# Mutating a nanobody against a Spiribacter glutaredoxin family protein

The target is a glutaredoxin family protein from Spiribacter sp. 2438.

Target sequence, possibly one domain of the protein: MKVMHFYTTEGCRLCDEALQWVIPIMERLSVKLEVIEIMDEASLEKAYGERIPVLAWSHGAESLDWPFDRAAVYRFGMHS

Starting nanobody, numbered sequentially along the chain: EVQLVESGGGLVQAGGSLRLFCAASGFTVSTYVMAWLRQAPGKRREWVALIDPDGDTYYADSVKDRFTISRDNAKNTVSLQMNSLKPEDTAIYFCARLNSSDNGLWGQGTQVTVSS

Predicted structure:
């Protein structure tokens, strides 16, 4: 099963707003979406702390960095 | 049983218009993300336009404001209106039902050729 990670942190209002419209896109594409708190791990905070929100495939090197719109999210989710 | 069939392609002069049609059978187009992709000779297949179940539409930058994707739920079809055509729009155009893979389901394509 393909899994998409949505990297965020508690208190990121921009991330919360983006997540609201990212969720239905992932559902429509039949992609499992996991929301990942970056502050729970130092390596994630270092990698993503100034980049969030970020979408990334769990088993790939590719990521989609903010800013992104619905078209970019559809395109990224279609490419596995 | 599930099938997509593209039509409406042809030869057109630069600046002209064409309308492509995609007839779906075996599923309801309004419940899926439907898209048009294209592939020019020697190039990779690229996304052109999509329409989601909410009816929202999205376009590649290269075709924005010139192409319009639409859906006819009664006929179970998706169409692509192409205006102000350029020679670089020459390609085989494919209709697709999108899922977590690249296309999941797509048709055989219809050729569009734009002459200068």
């Amino acid at each position: 099963m393909k899994v998409m990670h949505f990297y965020t942190t508690e208190g990121c209002r921009l991330c919360d707003e983006a997540l609201q419209w990212v969720i239905p896109i992932m559902e429509r594409l039949s992609v499992k979406l996991e929301v990942i708190e970056i502050m729970d791990e130092a390596s994630l905070e270092k990698a993503y702390g100034e980049r969030i929100p970020v979408l990334a495939w769990s088993h790939g090197a590719e990521s989609l960095d903010w800013p992104f719109d619905r078209a970019a999210v559809y395109r990224f989710g279609m490419h596995s | 049983e599930v099938q997509l069939v593209e039509s409406g392609g042809g030869l057109v002069q630069a600046g002209g218009s064409l309308r492509l049609f995609c007839a779906a059978s075996g599923f309801t187009v309004s419940t899926y993300v439907m898209a048009w992709l294209r592939q020019a000779p020697g190039k990779r297949r690229e996304w052109v336009a999509l329409i989601d179940p909410d009816g929202d539409t999205y376009y590649a930058d290269s075709v924005k404001d010139r192409f319009t994707i639409s859906r006819d739920n009664a006929k179970n079809t998706v169409s692509l209106q192409m205006n102000s055509l350029k020679p670089e729009d020459t390609a085989i155009y494919f209709c697709a039902r999108l899922n977590s893979s690249d296309n999941g389901l797509w048709g055989q394509g219809t050729q569009v050729t734009v002459s200068s």

All structures, and all gains, losses and neutral effects, are computed rather than measured.

## CDR2 and the tip of CDR3

Step 1 mutates the binder's Leu50 to Thr, Ser100 to Trp and Ser101 to Asn. The modelled interface deteriorates relative to the starting design, which remains the reference, the best design so far. There, Leu50 rests against target Tyr74, Ser100 forms a backbone hydrogen bond with target Leu29, and Ser101 grazes target Ser80. The variant cannot be placed reliably, so its contacts offer no explanation.

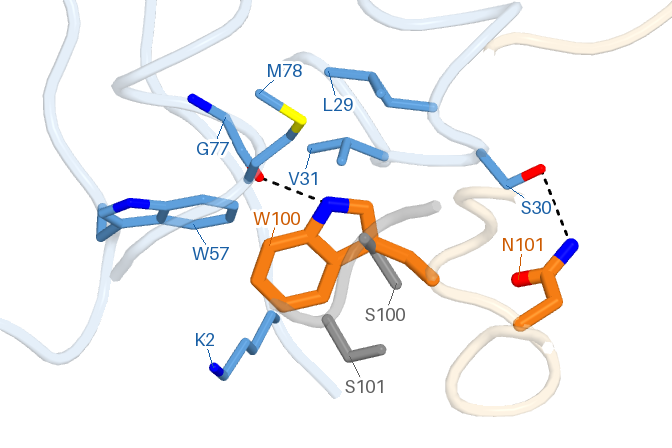
Ser100 to Trp and Ser101 to Asn near target Lys2, Leu29 and Ser30, with old side chains gray, new ones orange and target residues blue. Throughout, dashed lines are the polar contacts of just the one model drawn; some don't hold up in repeat predictions, and the text doesn't count them.

Step 2 changes Leu50 to Thr alone, and the predicted effect is negative. No dependable binding pose emerges. Threonine is shorter and more polar than leucine and may cover target Tyr74 less well, at least in this background.

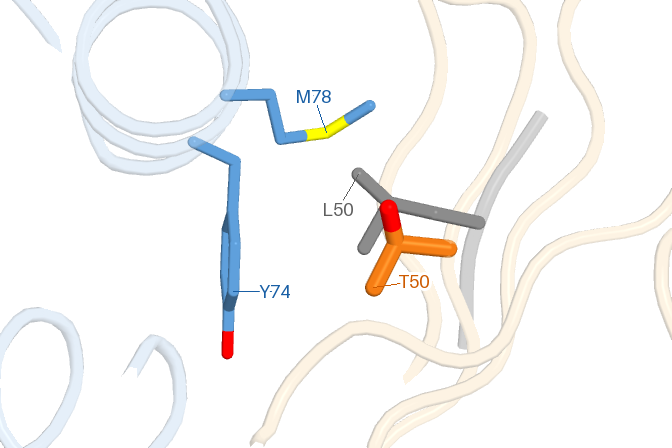
Leu50 to Thr beside target Tyr74 and Met78.

Step 3 combines Leu50 to Ser with Tyr58 to Glu. The variant is predicted to bind more weakly, and its pose is uncertain. In the reference, Tyr58 lies against target Arg70, Ala71 and Tyr74. Both mutations remove nonpolar surface facing that helix, a plausible cost that cannot be divided between them.

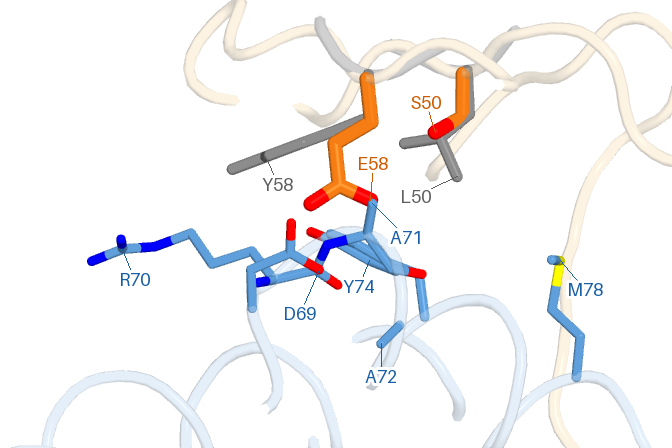
Tyr58 to Glu and Leu50 to Ser, laid onto the reference pose near target Arg70, Ala71 and Tyr74.

Step 4 changes Asn99 to Asp, Ser101 to Val and Asp102 to Ser, with a neutral predicted effect. The original residues only brush the target, so there is probably little to lose. Asp99 stays at the fringe, near target Arg28 and Ser30, while Val101 and Ser102 find no lasting partner. Binder Leu50 gains contact with target Met78, but the reference stands.

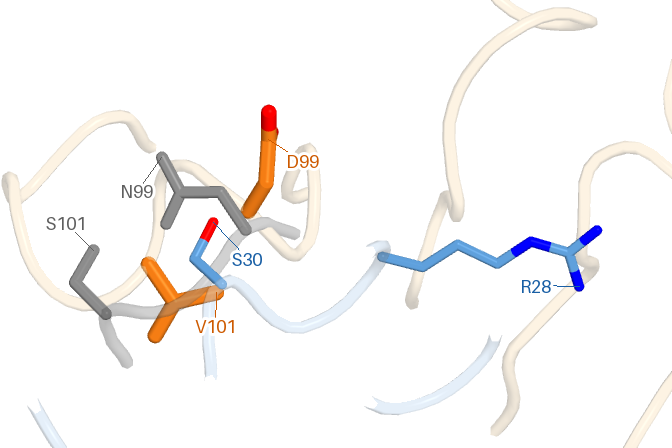
Ser101 to Val and Asn99 to Asp near target Arg28 and Ser30, with the old binder laid onto the new pose.

Step 5 tests Ser100 to Trp alone, and the modelled interface holds level. The backbone bond to target Leu29 survives, and the indole ring meets target Lys2, Ser30, Val31 and Trp57. Binder Leu98 also reaches target Leu29. These added contacts do not explain the lack of gain, and the mutation is set aside.

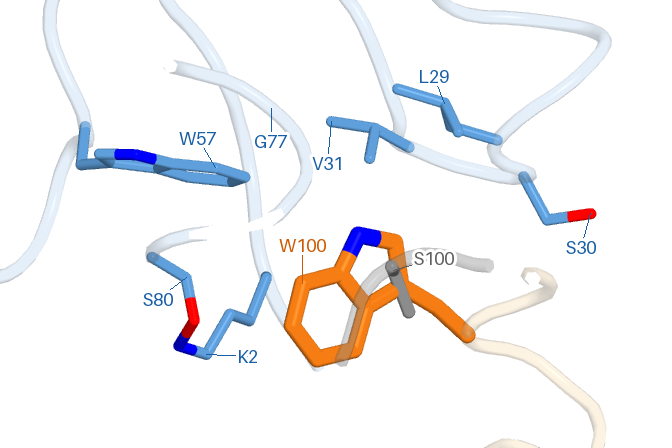
Ser100 to Trp among target Lys2, Leu29, Ser30, Val31 and Trp57.

Step 6 mutates Leu98 to Val and Ser101 to Asn. The modelled interface improves, and both mutations enter the reference. Val98 keeps leucine's contact with target Met78. Where Ser101 only skimmed the target, Asn101 lies against target Met1 and hydrogen-bonds to the backbone of Lys2 and Ser30. Its longer amide side chain may supply the gain, although the step does not isolate it. Meanwhile, binder Val33 loses contact with target Arg28 and Tyr74.

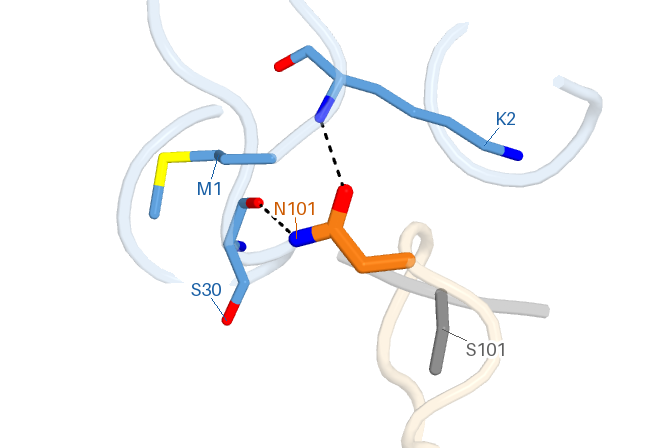
Ser101 to Asn near target Met1, Lys2 and Ser30, with the old binder laid onto the new pose.

## Around target Arg28 and Tyr74

Step 7 changes Asp52 to Ser and Asn99 to Gly, and the predicted effect is strongly negative. In the reference, Asp52 forms a salt bridge with target Arg28 and a hydrogen bond to target Tyr74, whereas Asn99 makes only glancing contact. The variant has no reliable pose. Loss of the charge is a likely cause, though glycine could also loosen CDR3.

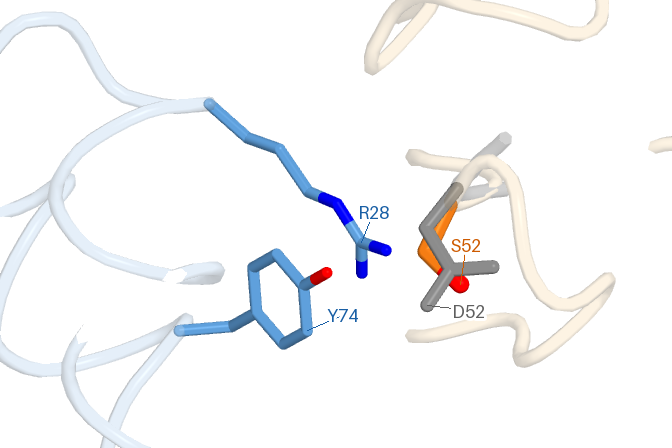
Asp52 to Ser beside target Arg28 and Tyr74.

Step 8 pairs Leu50 to Glu with Pro53 to Trp. This variant is predicted to bind far more weakly and cannot be positioned with confidence. Leu50 had covered target Tyr74 and Met78, and Pro53 had rested against target Arg28. A carboxylate may suit the largely nonpolar patch poorly, and tryptophan may crowd the space that proline fits.

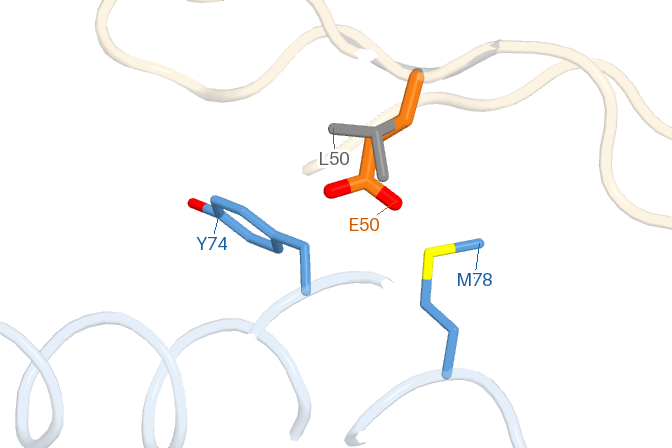
Leu50 to Glu, laid onto the reference pose beside target Tyr74 and Met78.

Step 9 mutates Leu50 to Thr, Asn99 to Asp and Ser100 to Trp. The modelled interface improves greatly, and this design becomes the reference. Trp100 keeps serine's main-chain hydrogen bonds to target Lys2 and Leu29, and its ring settles among target Met26, Leu29, Val31, Trp57, Val73, Tyr74 and Gly77. Asp99 turns a marginal contact with target Ser30 into a hydrogen bond. Thr50 retains target Tyr74 but gives up Met78. Elsewhere, binder Trp47 gains target Ala71 and Tyr74, binder Val33 gains target Leu29, and binder Asp52 loses its bond to Tyr74.

Burying an indole in this hydrophobic pocket is an attractive explanation, but Trp100 alone was neutral and Thr50 alone was unfavorable. Indeed, this design differs from the step 1 variant only by Val98 and Asp99. The mutations appear to depend on their neighbors, perhaps because these set how the ring meets the target.

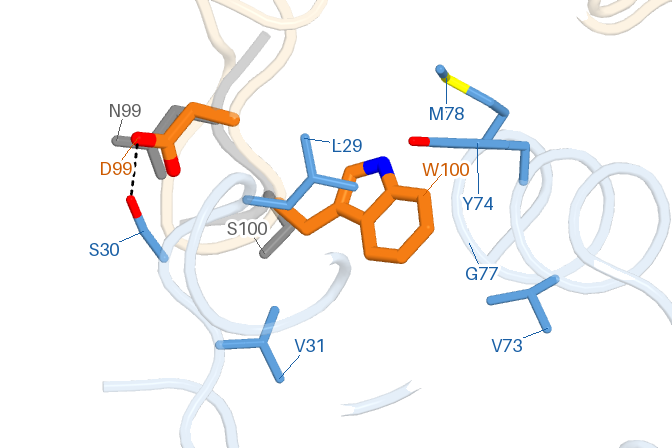
Ser100 to Trp and Asn99 to Asp among target Leu29, Ser30, Val31, Val73, Tyr74 and Gly77.

Step 10 changes Tyr58 to Gln, and the modelled interface deteriorates sharply. The tyrosine had spanned target Arg70, Ala71 and Tyr74, and without it the pose is unresolved. A flexible, polar side chain probably cannot replace the broad ring against this helix.

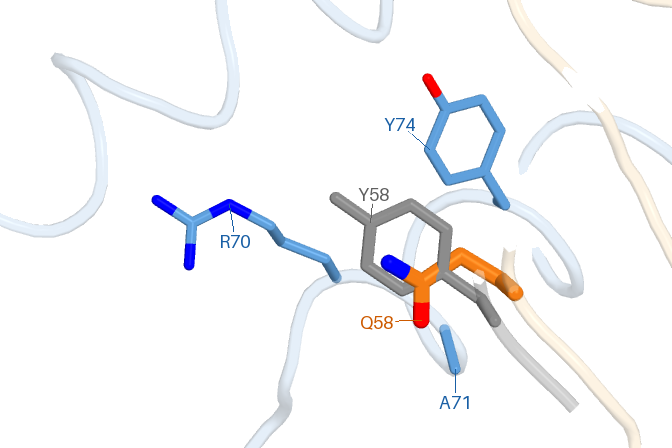
Tyr58 to Gln beside target Arg70, Ala71 and Tyr74.

Step 11, Pro53 to Asp, has a strongly negative predicted effect. Proline contacts target Arg28, so an acid might seem a natural substitute, yet no trustworthy pose results. Binder Asp52 and Asp54 already pair with that arginine. Another charge between them may cause repulsion, or the loop may need proline's rigidity.

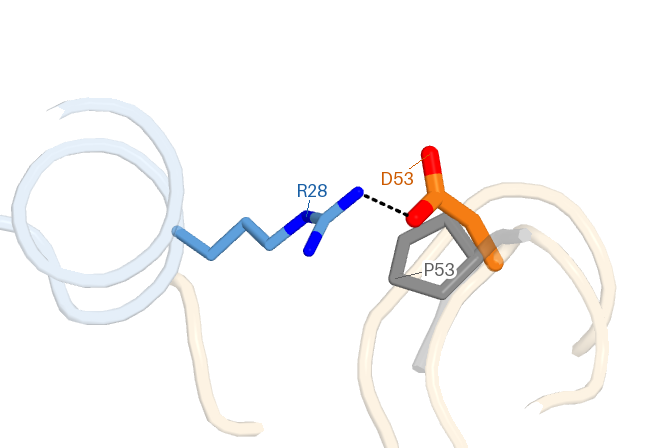
Pro53 to Asp beside target Arg28.

## The target's N-terminus and helical face

Step 12 mutates Asn101 to Thr, and the variant is predicted to bind much more weakly. Asn101 had touched target Met1 and Ser30 and hydrogen-bonded to the backbone of Lys2. The new pose is uncertain, but the shorter, branched threonine plausibly cannot reproduce the amide's reach.

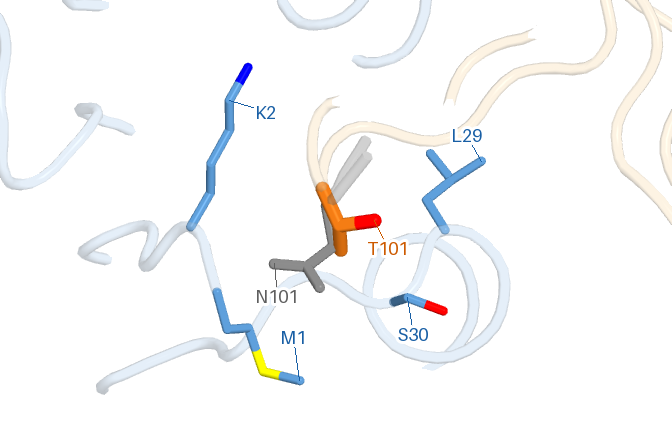
Asn101 to Thr near target Met1, Lys2, Leu29 and Ser30.

Step 13 changes Asp52 to Trp. The modelled interface deteriorates severely, leaving no credible pose. The mutation removes the charge that pairs with target Arg28 and adds considerable bulk, and either could account for the loss.

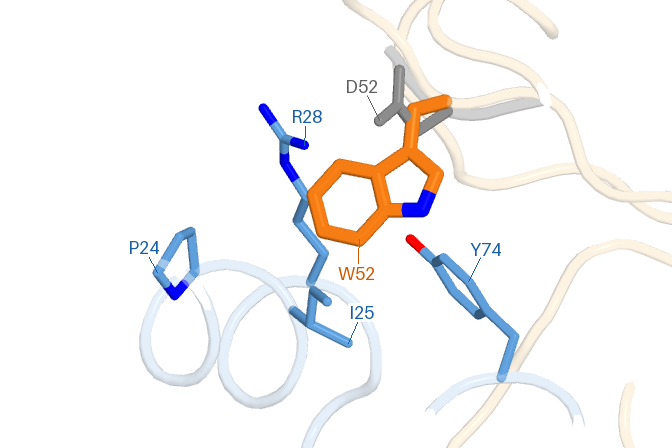
Asp52 to Trp, laid onto the reference pose near target Pro24, Ile25, Arg28 and Tyr74.

Step 14 combines Thr50 to Val with Asn101 to Leu, and the predicted effect is strongly negative. The binder shifts, with Val50 meeting target Met78 instead of Tyr74. Leu101 lacks asparagine's hydrogen-bonding amide and merely grazes Met78, while binder Trp47 loses target Ala71 and Tyr74. New contacts, including a salt bridge from binder Asp102 to target Lys2, evidently do not compensate.

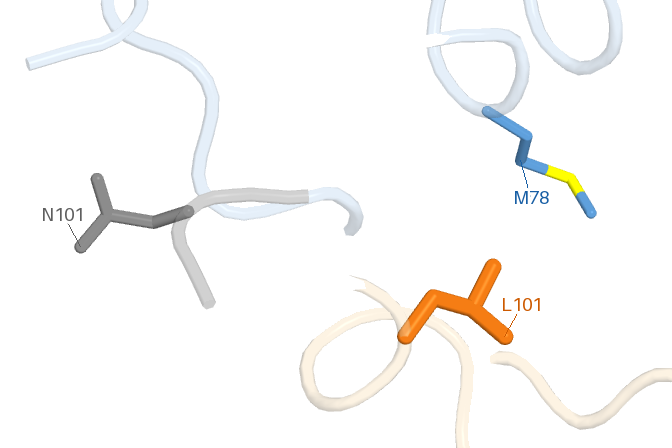
Asn101 to Leu near target Met78, with the old binder laid onto the new pose.

Step 15 mutates Ala35 to Tyr in CDR1, and predicted binding is essentially unchanged. Alanine scarcely reaches target Met78, whereas tyrosine contacts both Met78 and Tyr74 and hydrogen-bonds to the latter's backbone. Binder Val33, Leu37 and Asp52 also gain interactions, but binder Trp47 loses target Tyr74 and His79. The gains and losses may cancel, and the reference keeps Ala35.

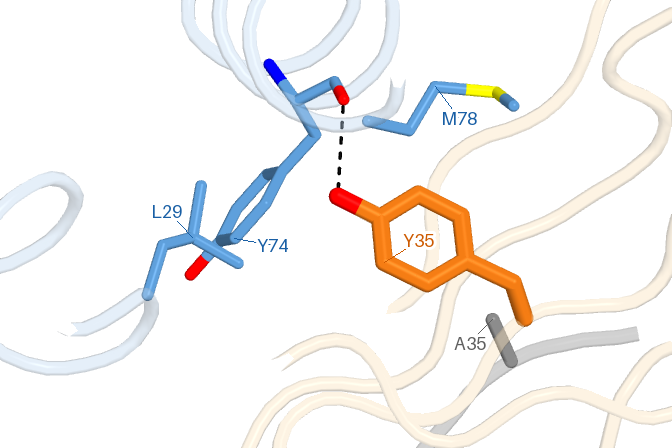
Ala35 to Tyr near target Leu29, Tyr74 and Met78.

Step 16 changes Thr50 to Ile and Asp52 to Thr. The variant is predicted to bind far more weakly, with no well-defined pose. Thr50 had contacted target Tyr74, and Asp52 had paired with target Arg28. Losing that salt bridge fits steps 7 and 13, although isoleucine may contribute.

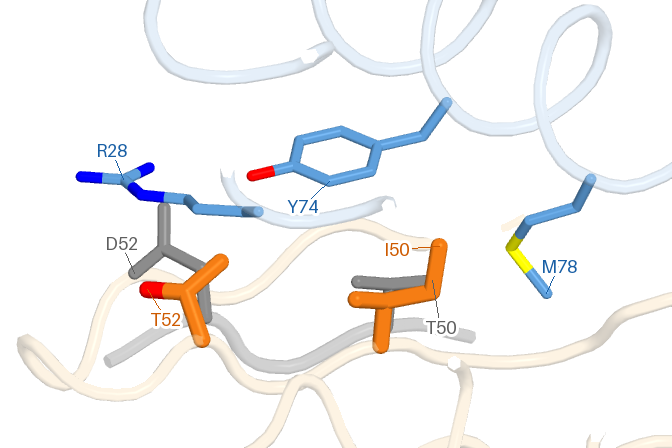
Thr50 to Ile and Asp52 to Thr near target Arg28, Tyr74 and Met78.

Step 17 mutates Thr50 to Leu, Pro53 to Ile and Asn101 to Ser, and the modelled interface deteriorates greatly. Leu50 keeps target Tyr74 and adds Met78, and Ile53 preserves contact with target Arg28. Ser101, however, lets go of the target, and binder Trp47 loses target Ala71, Tyr74 and its backbone hydrogen bond to His79. These losses probably outweigh the added packing, though no single mutation can be blamed.

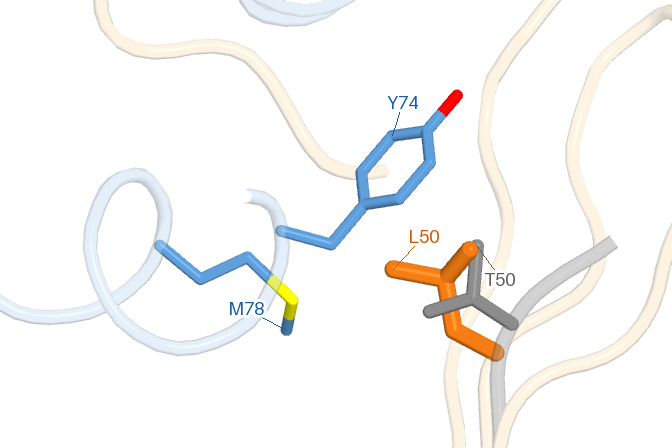
Thr50 to Leu beside target Tyr74 and Met78.

## CDR3 and the neighboring binder surface

Step 18 changes Gly104 to Ser. The predicted effect is positive, and Ser104 joins the reference. Neither residue makes lasting contact with the target, so direct contacts do not explain the gain. Binder Asp102 acquires a salt bridge with target Lys2, while binder Trp100 loses its backbone bond to that lysine. Replacing the flexible glycine may favor a slightly different loop shape.

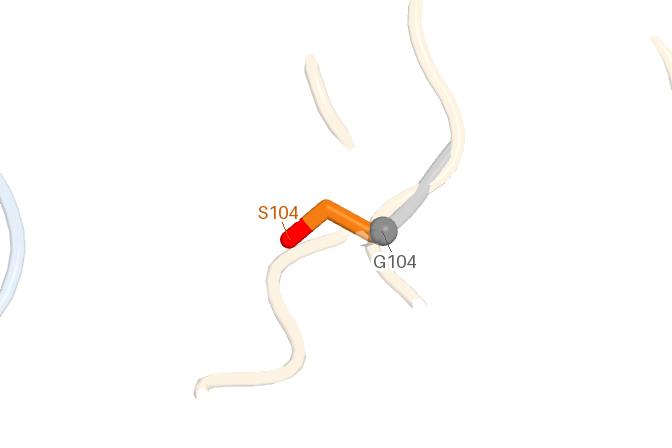
Gly104 to Ser, with no target residue close enough to be drawn.

Step 19 pairs Thr50 to Leu with Asn101 to Gly. The variant is predicted to bind much more weakly and is not kept. Leu50 again adds target Met78 to its contact with Tyr74, but Gly101 loses the hold on target Met1 and Lys2 and only brushes Ser30. Binder Trp47 loses the same contacts as in step 17, and gains at binder Asp52 and Trp100 appear insufficient. Because both returns to Leu50 also remove Asn101, leucine's own effect here remains unknown.

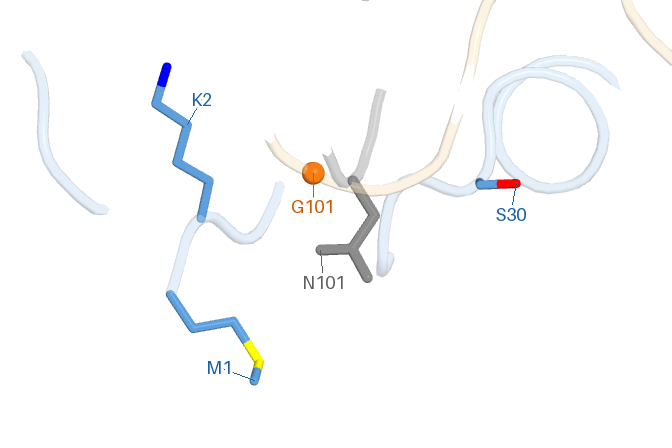
Asn101 to Gly near target Met1, Lys2 and Ser30.

## The whole interface

The best design comes from step 18. It carries Leu50 to Thr, Leu98 to Val, Asn99 to Asp, Ser100 to Trp, Ser101 to Asn and Gly104 to Ser. Its interface is modelled with confidence, and it is predicted to bind far more tightly than the starting nanobody.

Final sequence: EVQLVESGGGLVQAGGSLRLFCAASGFTVSTYVMAWLRQAPGKRREWVATIDPDGDTYYADSVKDRFTISRDNAKNTVSLQMNSLKPEDTAIYFCARVDWNDNSLWGQGTQVTVSS

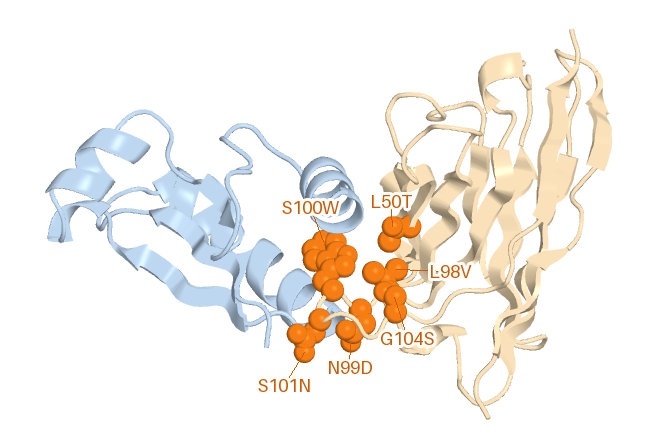
The final complex, with the target pale blue, the binder pale orange and side chains that differ from the start as orange spheres.

In CDR3, the predictions favor a hydrophobic anchor with polar neighbors. Binder Trp100 occupies the pocket around target Met26, Leu29, Val31, Trp57 and Val73, though it accompanies a gain only alongside Thr50, Val98, Asp99 and Asn101. Position 101 favors an amide that reaches the backbone of target Lys2. Binder Asp99 bonds to target Ser30, binder Asp102 pairs with target Lys2, and serine at 104 seems to help indirectly.

In CDR2, the predictions favor Asp52, Pro53 and the untested Asp54 around target Arg28, and an aromatic ring at 58 against the helix bearing target Tyr74. Framework Trp47, also never mutated, covers that helix from Ala71 to His79. Position 50 depends on context, with leucine preferred in the starting design and threonine accommodated in the final one.

The predictions disfavor removing the charge at 52, adding one at 53, trading the ring at 58 for a flexible polar side chain, and replacing Asn101. They also give no reward for extra contacts alone, as tyrosine at 35 shows, so each new side chain is best judged together with what its neighbors gain or lose.